Designing a minibinder against a Burkholderiaceae transport-associated protein

The binder covers a surface of this Burkholderiaceae transport-associated protein that centres on a helix with exposed leucine, valine and tryptophan side chains. Arginines line its edges, and a loop alongside offers backbone groups for hydrogen bonding. All structures and outcomes here are computed predictions, unconfirmed by experiment.

Target sequence: MKTDLQLKKDVTEELDWDPAIDAAAIGVEVREGVVTLSGHLPSYAEKLAAERAVSQLRGVTGVTNHIKMRMRPAPDDVVERIEAALRRHAEREAKHINVSMKEGTVTLSGRVDSRAQRLAAVGAAWSAPGVGAVVDDLELS

Starting binder, 63 residues: MSVEEKALKYLEYLLELGEDEEEIEEIVEEEFEAYLDSGDDDDEEFEFYFELFFFAKEFFENR

Here is the predicted structure of the unmutated complex.
């Protein structure tokens, strides 16, 4: 039976072996055969790959994946992405909603026709890559 | 800031608007489904909706 210390070593070696996984960005803790992964990785696929690799190891009884996805810098077209997302979630055109972004903060202003439209707009803004804050200056008409 | 932290901030916004837990769960599930149906494949957007859905479910199951 592996000790938690030996299992931690095995997990660390497994993660380090895989070139698709940035093992240096992953913290590993082991308690009673349960592996907890922490840290920040740049993609969901890499987060899943780390969990999958660890789950296959002998002696692992469970995996708690606390790896967080690193927020990336907002792409040049982030406002266009938010506007596309507004159309994706709204039953009506969002042509009266103004979207602006500065330093990771999106400001929504203008008019919405319903609470549902307001919530969809705010959700769309939060979902966009690189957005770290949303200011809701929308007015319900 | 992490994508998880973004999801928590949006959940806090929904709570401040006075949505009850059943309404919030419905809203976040509908948003996740709309994202999945859109055919978009951005990792940060997916993780945002995924974390939001699980936060809402876990938060309200522990109340």

Binder helix 1 lies across target L119, V122 and W126, with the N-terminus beside the target loop around M69. Helix 2 reaches target R88, and helix 3 covers target S127 and P129. Mutations always refer to the binder.

1. What does L17E do at the end of helix 1? Result: it is expected to enhance affinity and is carried forward. Like leucine, the glutamate touches target L119 and hydrogen-bonds through its backbone to R115, but it adds salt bridges to target R115 and R118. A negative charge probably suits this arginine-rich edge better than a hydrocarbon.

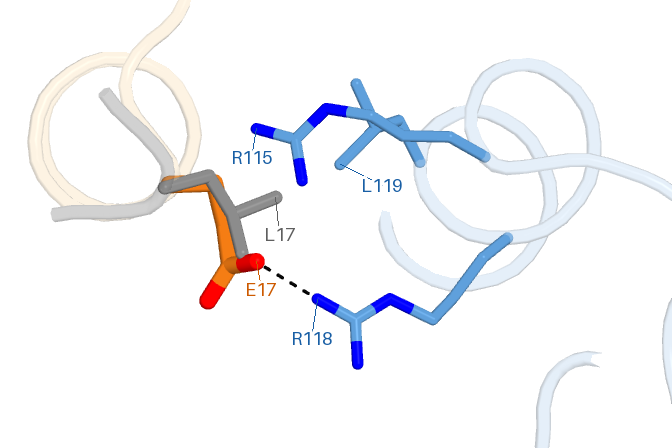
L17E beside target R115, R118 and L119, with the old side chain gray, the new one orange and target residues blue. These views use one predicted model apiece and draw its polar contacts as dashes; a bond that most other predictions lack is treated as absent in the text.

2. How does the binder fare with I27V/E47D/F48E, in helices 2 and 3? Result: it ranks far worse than the best design so far and cannot be placed reliably on the target. Previously, I27 grazed target L119, E47 met target M69, and F48 rested against target W126 and S127. Replacing that aromatic ring with a charge is a plausible cause, though the three mutations are not separated.

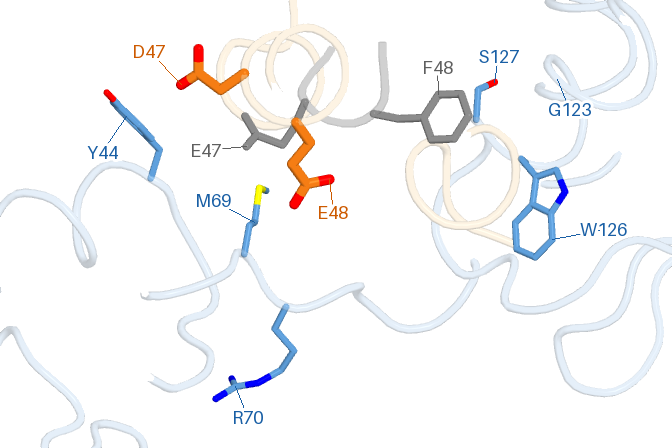
F48E and E47D laid onto the earlier design's pose, near target Y44, M69, W126 and S127.

3. What about S2T/I27L/Y35F, at the N-terminus and in helix 2? Result: the ranking is about the same, and the design is not kept. T2 still touches target K68, and L27 only brushes target L119. F35 leans on target R88 as tyrosine did, suggesting that the hydroxyl contributes little.

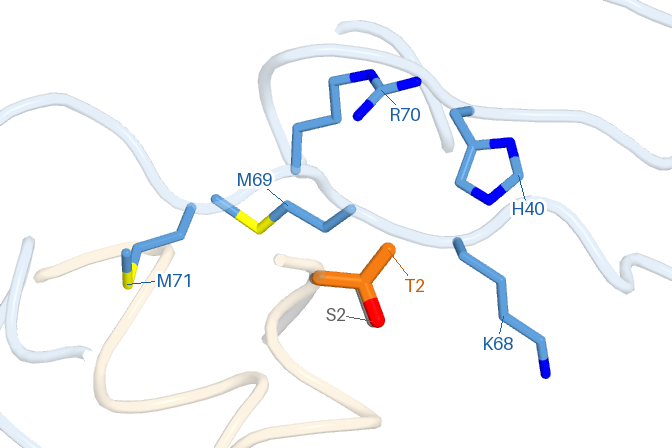
S2T near target H40, K68 and M69.

4. Does R63Q, at the C-terminus, make a difference? Result: predicted affinity is essentially unchanged, and R63 stays. Neither side chain has a lasting contact with the target, which probably explains why the charge matters so little.

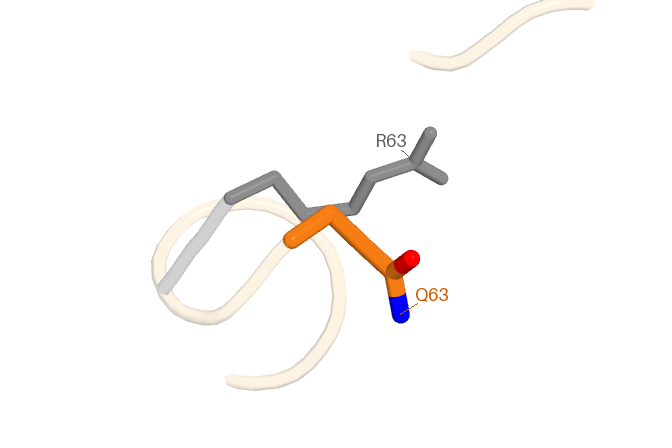
R63Q, with no target residue close enough to be drawn.

5. What follows from K6I/E17N/E47L, in helices 1 and 3? Result: this is expected to be a far weaker binder. I6 still touches target W126, but loses lysine's contact with target M71 and its hydrogen bonds to the backbone of W126 and A128. N17 gives up the salt bridges, while L47 adds contact with target Y44. The N-terminus also loses its backbone pairing with the target loop, so several losses may share the blame.

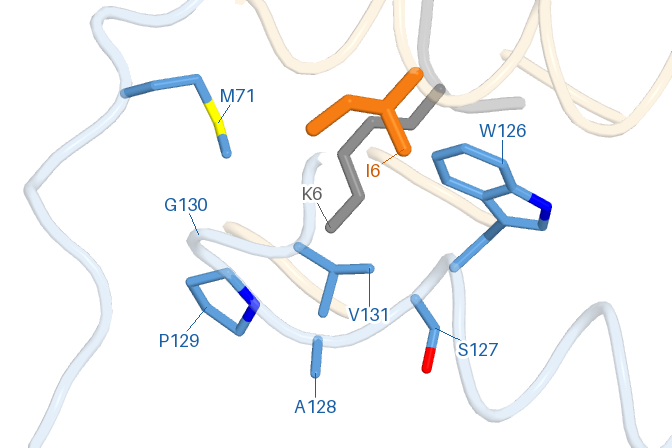
K6I beside target M71, W126 and A128.

6. What does I27L do alone? Result: it ranks level with the best design so far and is not adopted. Leucine sits more fully against target L119 than isoleucine does, but that extra nonpolar contact brings no clear benefit.

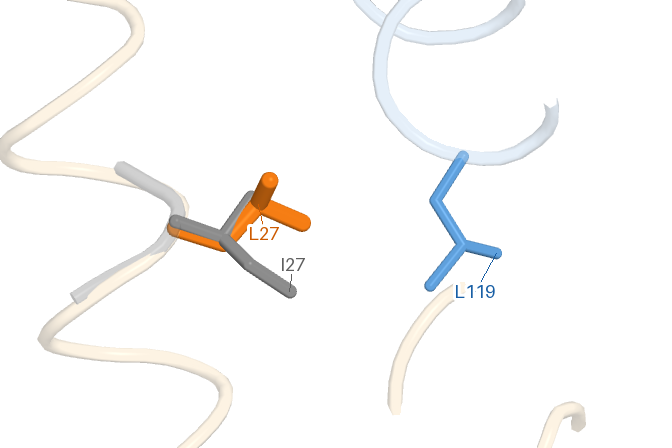
I27L beside target L119.

7. How does M1K/E4A/E44K, near the N-terminus and in helix 3, compare? Result: it ranks far worse, with no dependable binding arrangement. M1 had paired with the backbone of target M71, E4 had hydrogen-bonded to that of M69, and E44 to those of R72 and G130. Alanine and lysine side chains cannot accept hydrogen bonds as glutamate does, and the added positive charge probably sits poorly on this basic surface.

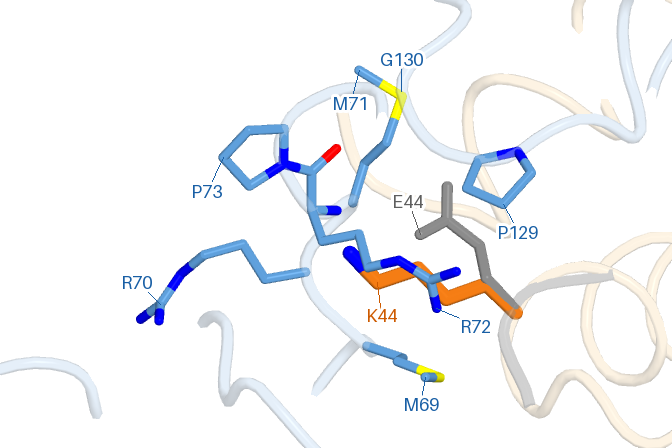
E44K laid onto the earlier design's pose, near target M71, R72, P129 and G130.

8. What happens with S2T by itself? Result: no real change in affinity is expected, and serine stays. Both small, hydroxyl-bearing residues touch target K68. A salt bridge appears elsewhere, between binder E47 and target K47, without moving the ranking.

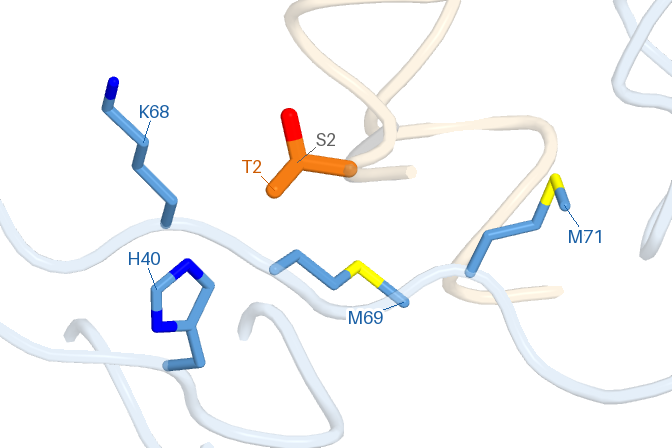
S2T beside target H40, K68, M69 and M71.

9. And if S2T is joined by mutations in helices 1 and 2, as S2T/K6R/E31M? Result: the combination is expected to reduce affinity. R6 keeps lysine's hydrogen bonds and adds the backbone of target S127, but leaves target M71. T2 moves from target K68 to M71, and the N-terminal backbone pairing disappears. M31 keeps glutamate's contact with target H89 and adds G123. The bulkier arginine may displace the N-terminus, though E31M could also contribute to the drop.

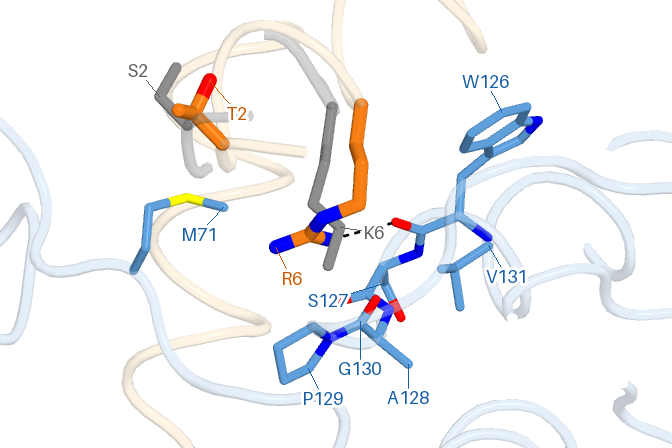
K6R and S2T near target M71, W126, S127 and A128.

10. What is the effect of E19A, in the loop after helix 1? Result: the design ranks about the same and is set aside. Alanine gives up a salt bridge to target R115 and contact with L119. Binder E23 now pairs with that arginine, which may compensate.

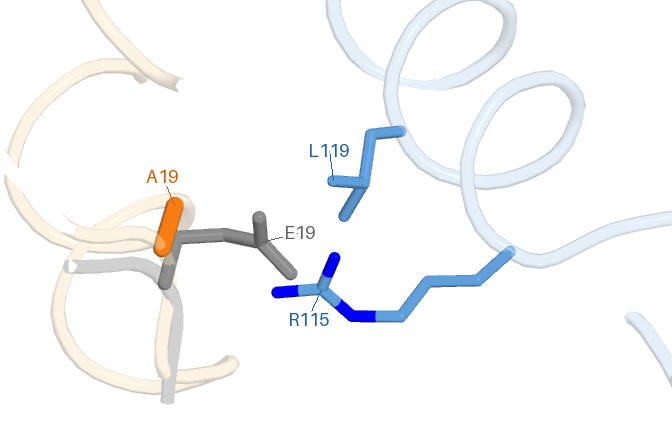
E19A beside target R115 and L119.

11. How does helix 1 respond to K9M? Result: predicted affinity holds steady, and K9 is retained. Methionine lies against target W126 just as lysine does, so this contact seems to rely on the long nonpolar stem they share.

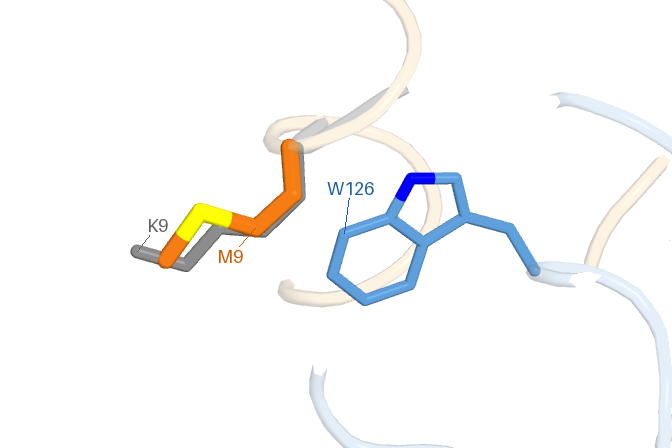
K9M beside target W126.

12. Where does K6T/E31H/D40L rank, with changes in helices 1 and 2 and the following loop? Result: far worse than the best design so far. T6 touches target W126 without lysine's hydrogen bonds to the backbone, and the N-terminal pairing is lost again. L40 drops the salt bridge to target R88, while H31 gains a hydrogen bond to target H89. The resemblance to design 5 points toward position 6 without isolating it.

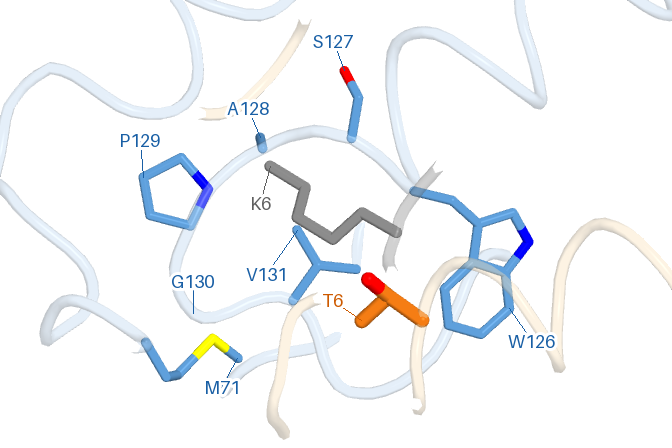
K6T near target M71, W126 and A128.

13. What if that loop carries D40E? Result: the ranking hardly moves, and D40 stays. The longer glutamate only skims target R88, where aspartate made a salt bridge, so that particular bridge appears dispensable.

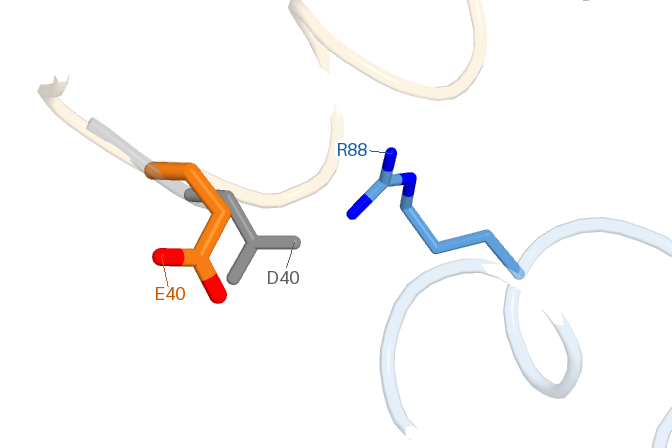
D40E beside target R88.

14. What comes of E4D/K6V/E45A, in helices 1 and 3? Result: affinity is expected to fall sharply, and the binder's position becomes uncertain. E4 had engaged target K68 and M69, and E45 had touched target P129. Valine cannot supply K6's hydrogen bonds to the target backbone, a likely factor, although the other mutations also shorten interface side chains.

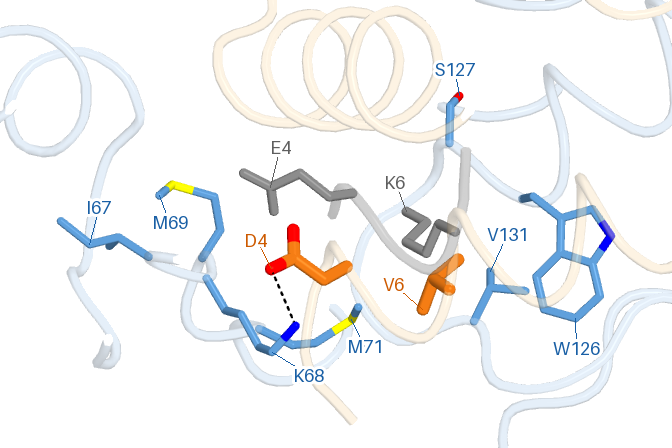
K6V and E4D near target K68, M69, M71 and W126.

15. How does S2K/E19A/I27L fare, across two loops and helix 2? Result: it is expected to be a stronger binder and becomes the best design so far. Position 2 moves from target K68 to H40, and binder E4 trades its hydrogen bond to target M69 for one to H40. Binder M1 and V3 gain contact with target M71 and R70, respectively. A19 gives up the bridge to target R115, while L27 settles against target L119 and A120. E19A and I27L were each neutral alone, which suggests a role for S2K, but the gain may need the combination.

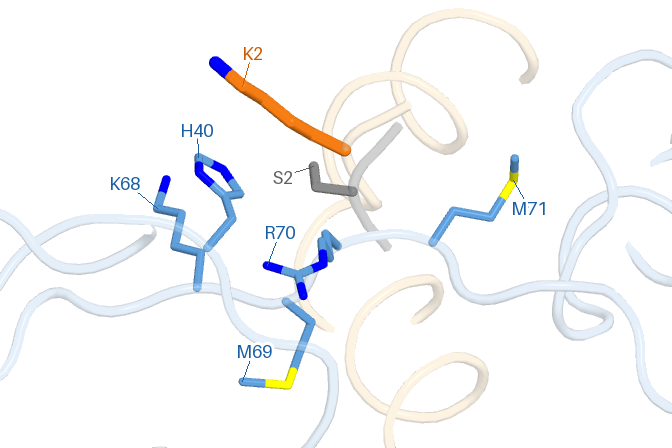
S2K near target H40, K68, R70 and M71.

16. What does A19P/A34I/Y35P do in helix 2 and the loop before it? Result: it ranks far worse, and no trustworthy complex emerges. A19 had only light contact with target R115, as had A34 with target R88 and H89, while Y35 lay against R88. Proline at 35 removes the ring and may break the helix, though the other mutations could contribute.

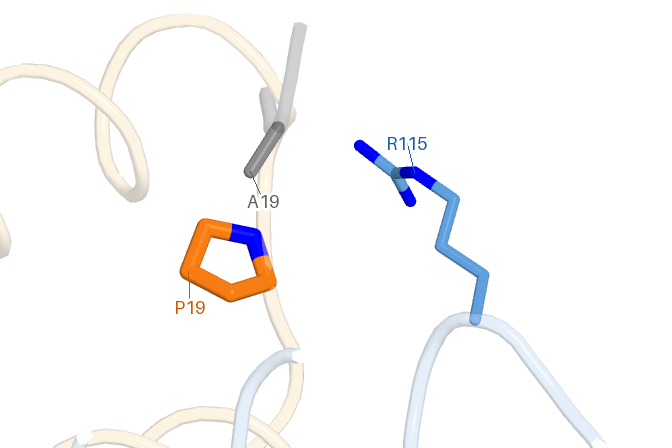
A19P laid onto the earlier design's pose, beside target R115.

17. What about E31M alone, in helix 2? Result: it is expected to reduce affinity. Methionine still touches target H89, but binder Y49 loses its hydrogen bond to target R88, and binder E45 shifts from target P129 to R88 and S127. Glutamate may better support this polar neighbourhood, though the contacts give no clear explanation. This also cautions against blaming K6R alone for design 9.

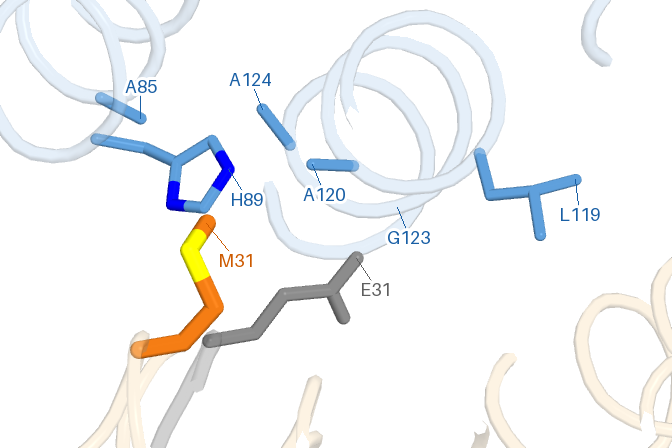
E31M near target H89, A120 and G123.

18. How does E17H/E31F/E44V, with a mutation in each helix, compare? Result: it ranks worse than the best design so far. H17 loses the salt bridge to target R118 and contact with L119, while F31 remains against target H89. V44 still touches target P129 but loses M71 and the hydrogen bonds to the backbone of R72 and G130. The binder shifts and sheds N-terminal contacts, plausibly because acidic anchors are gone.

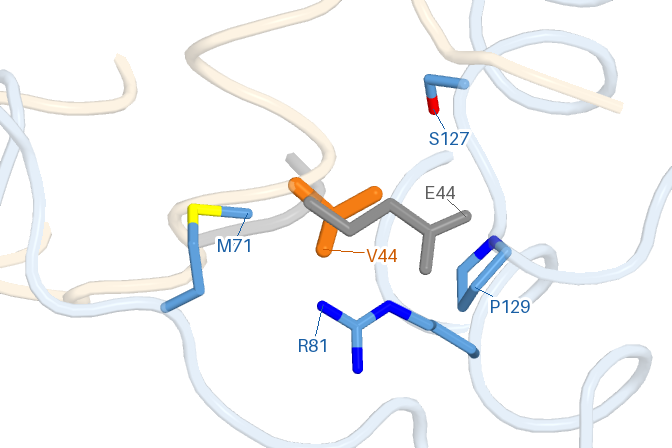
E44V, with the old binder laid onto the new pose, near target M71, R81, S127 and P129.

The best design overall is design 15, which carries S2K/L17E/E19A/I27L relative to the start. It ranks far better than the starting binder, and its interface is predicted with confidence.

Final sequence: MKVEEKALKYLEYLLEEGADEEEIEELVEEEFEAYLDSGDDDDEEFEFYFELFFFAKEFFENR

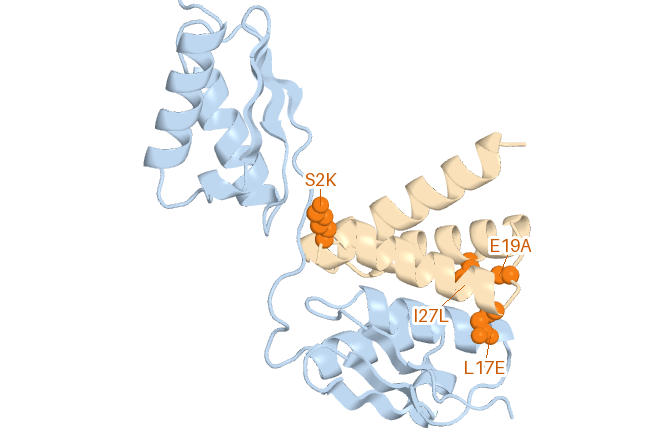
The final complex, with the target pale blue, the binder pale orange and side chains that differ from the start as orange spheres.

What, then, does this target want? The predictions favor a nonpolar centre, with binder Y10, Y13, L14, L27 and F48 covering the target helix from L119 to S127. Around it they favor selected acids: E17 by target R115 and R118, E31 by target H89, and E44 at the backbone of target R72 and G130. Single mutations support E17 and E31, whereas the case for E44 and F48 rests on combinations, and that for Y10, Y13 and L14 on modelled contacts alone.

The predictions also favor lysine at binder position 6, reaching the backbone of target W126 and A128, and an N-terminus paired with target M69 and M71. Every design replacing K6 ranks worse, though each carries other mutations. Binder positions 9, 19, 40 and 63 tolerate the single changes tried. The changes to avoid appear to be shortening K6, putting a charge at 48, removing the acids at 17, 31 or 44, and placing proline within helix 2.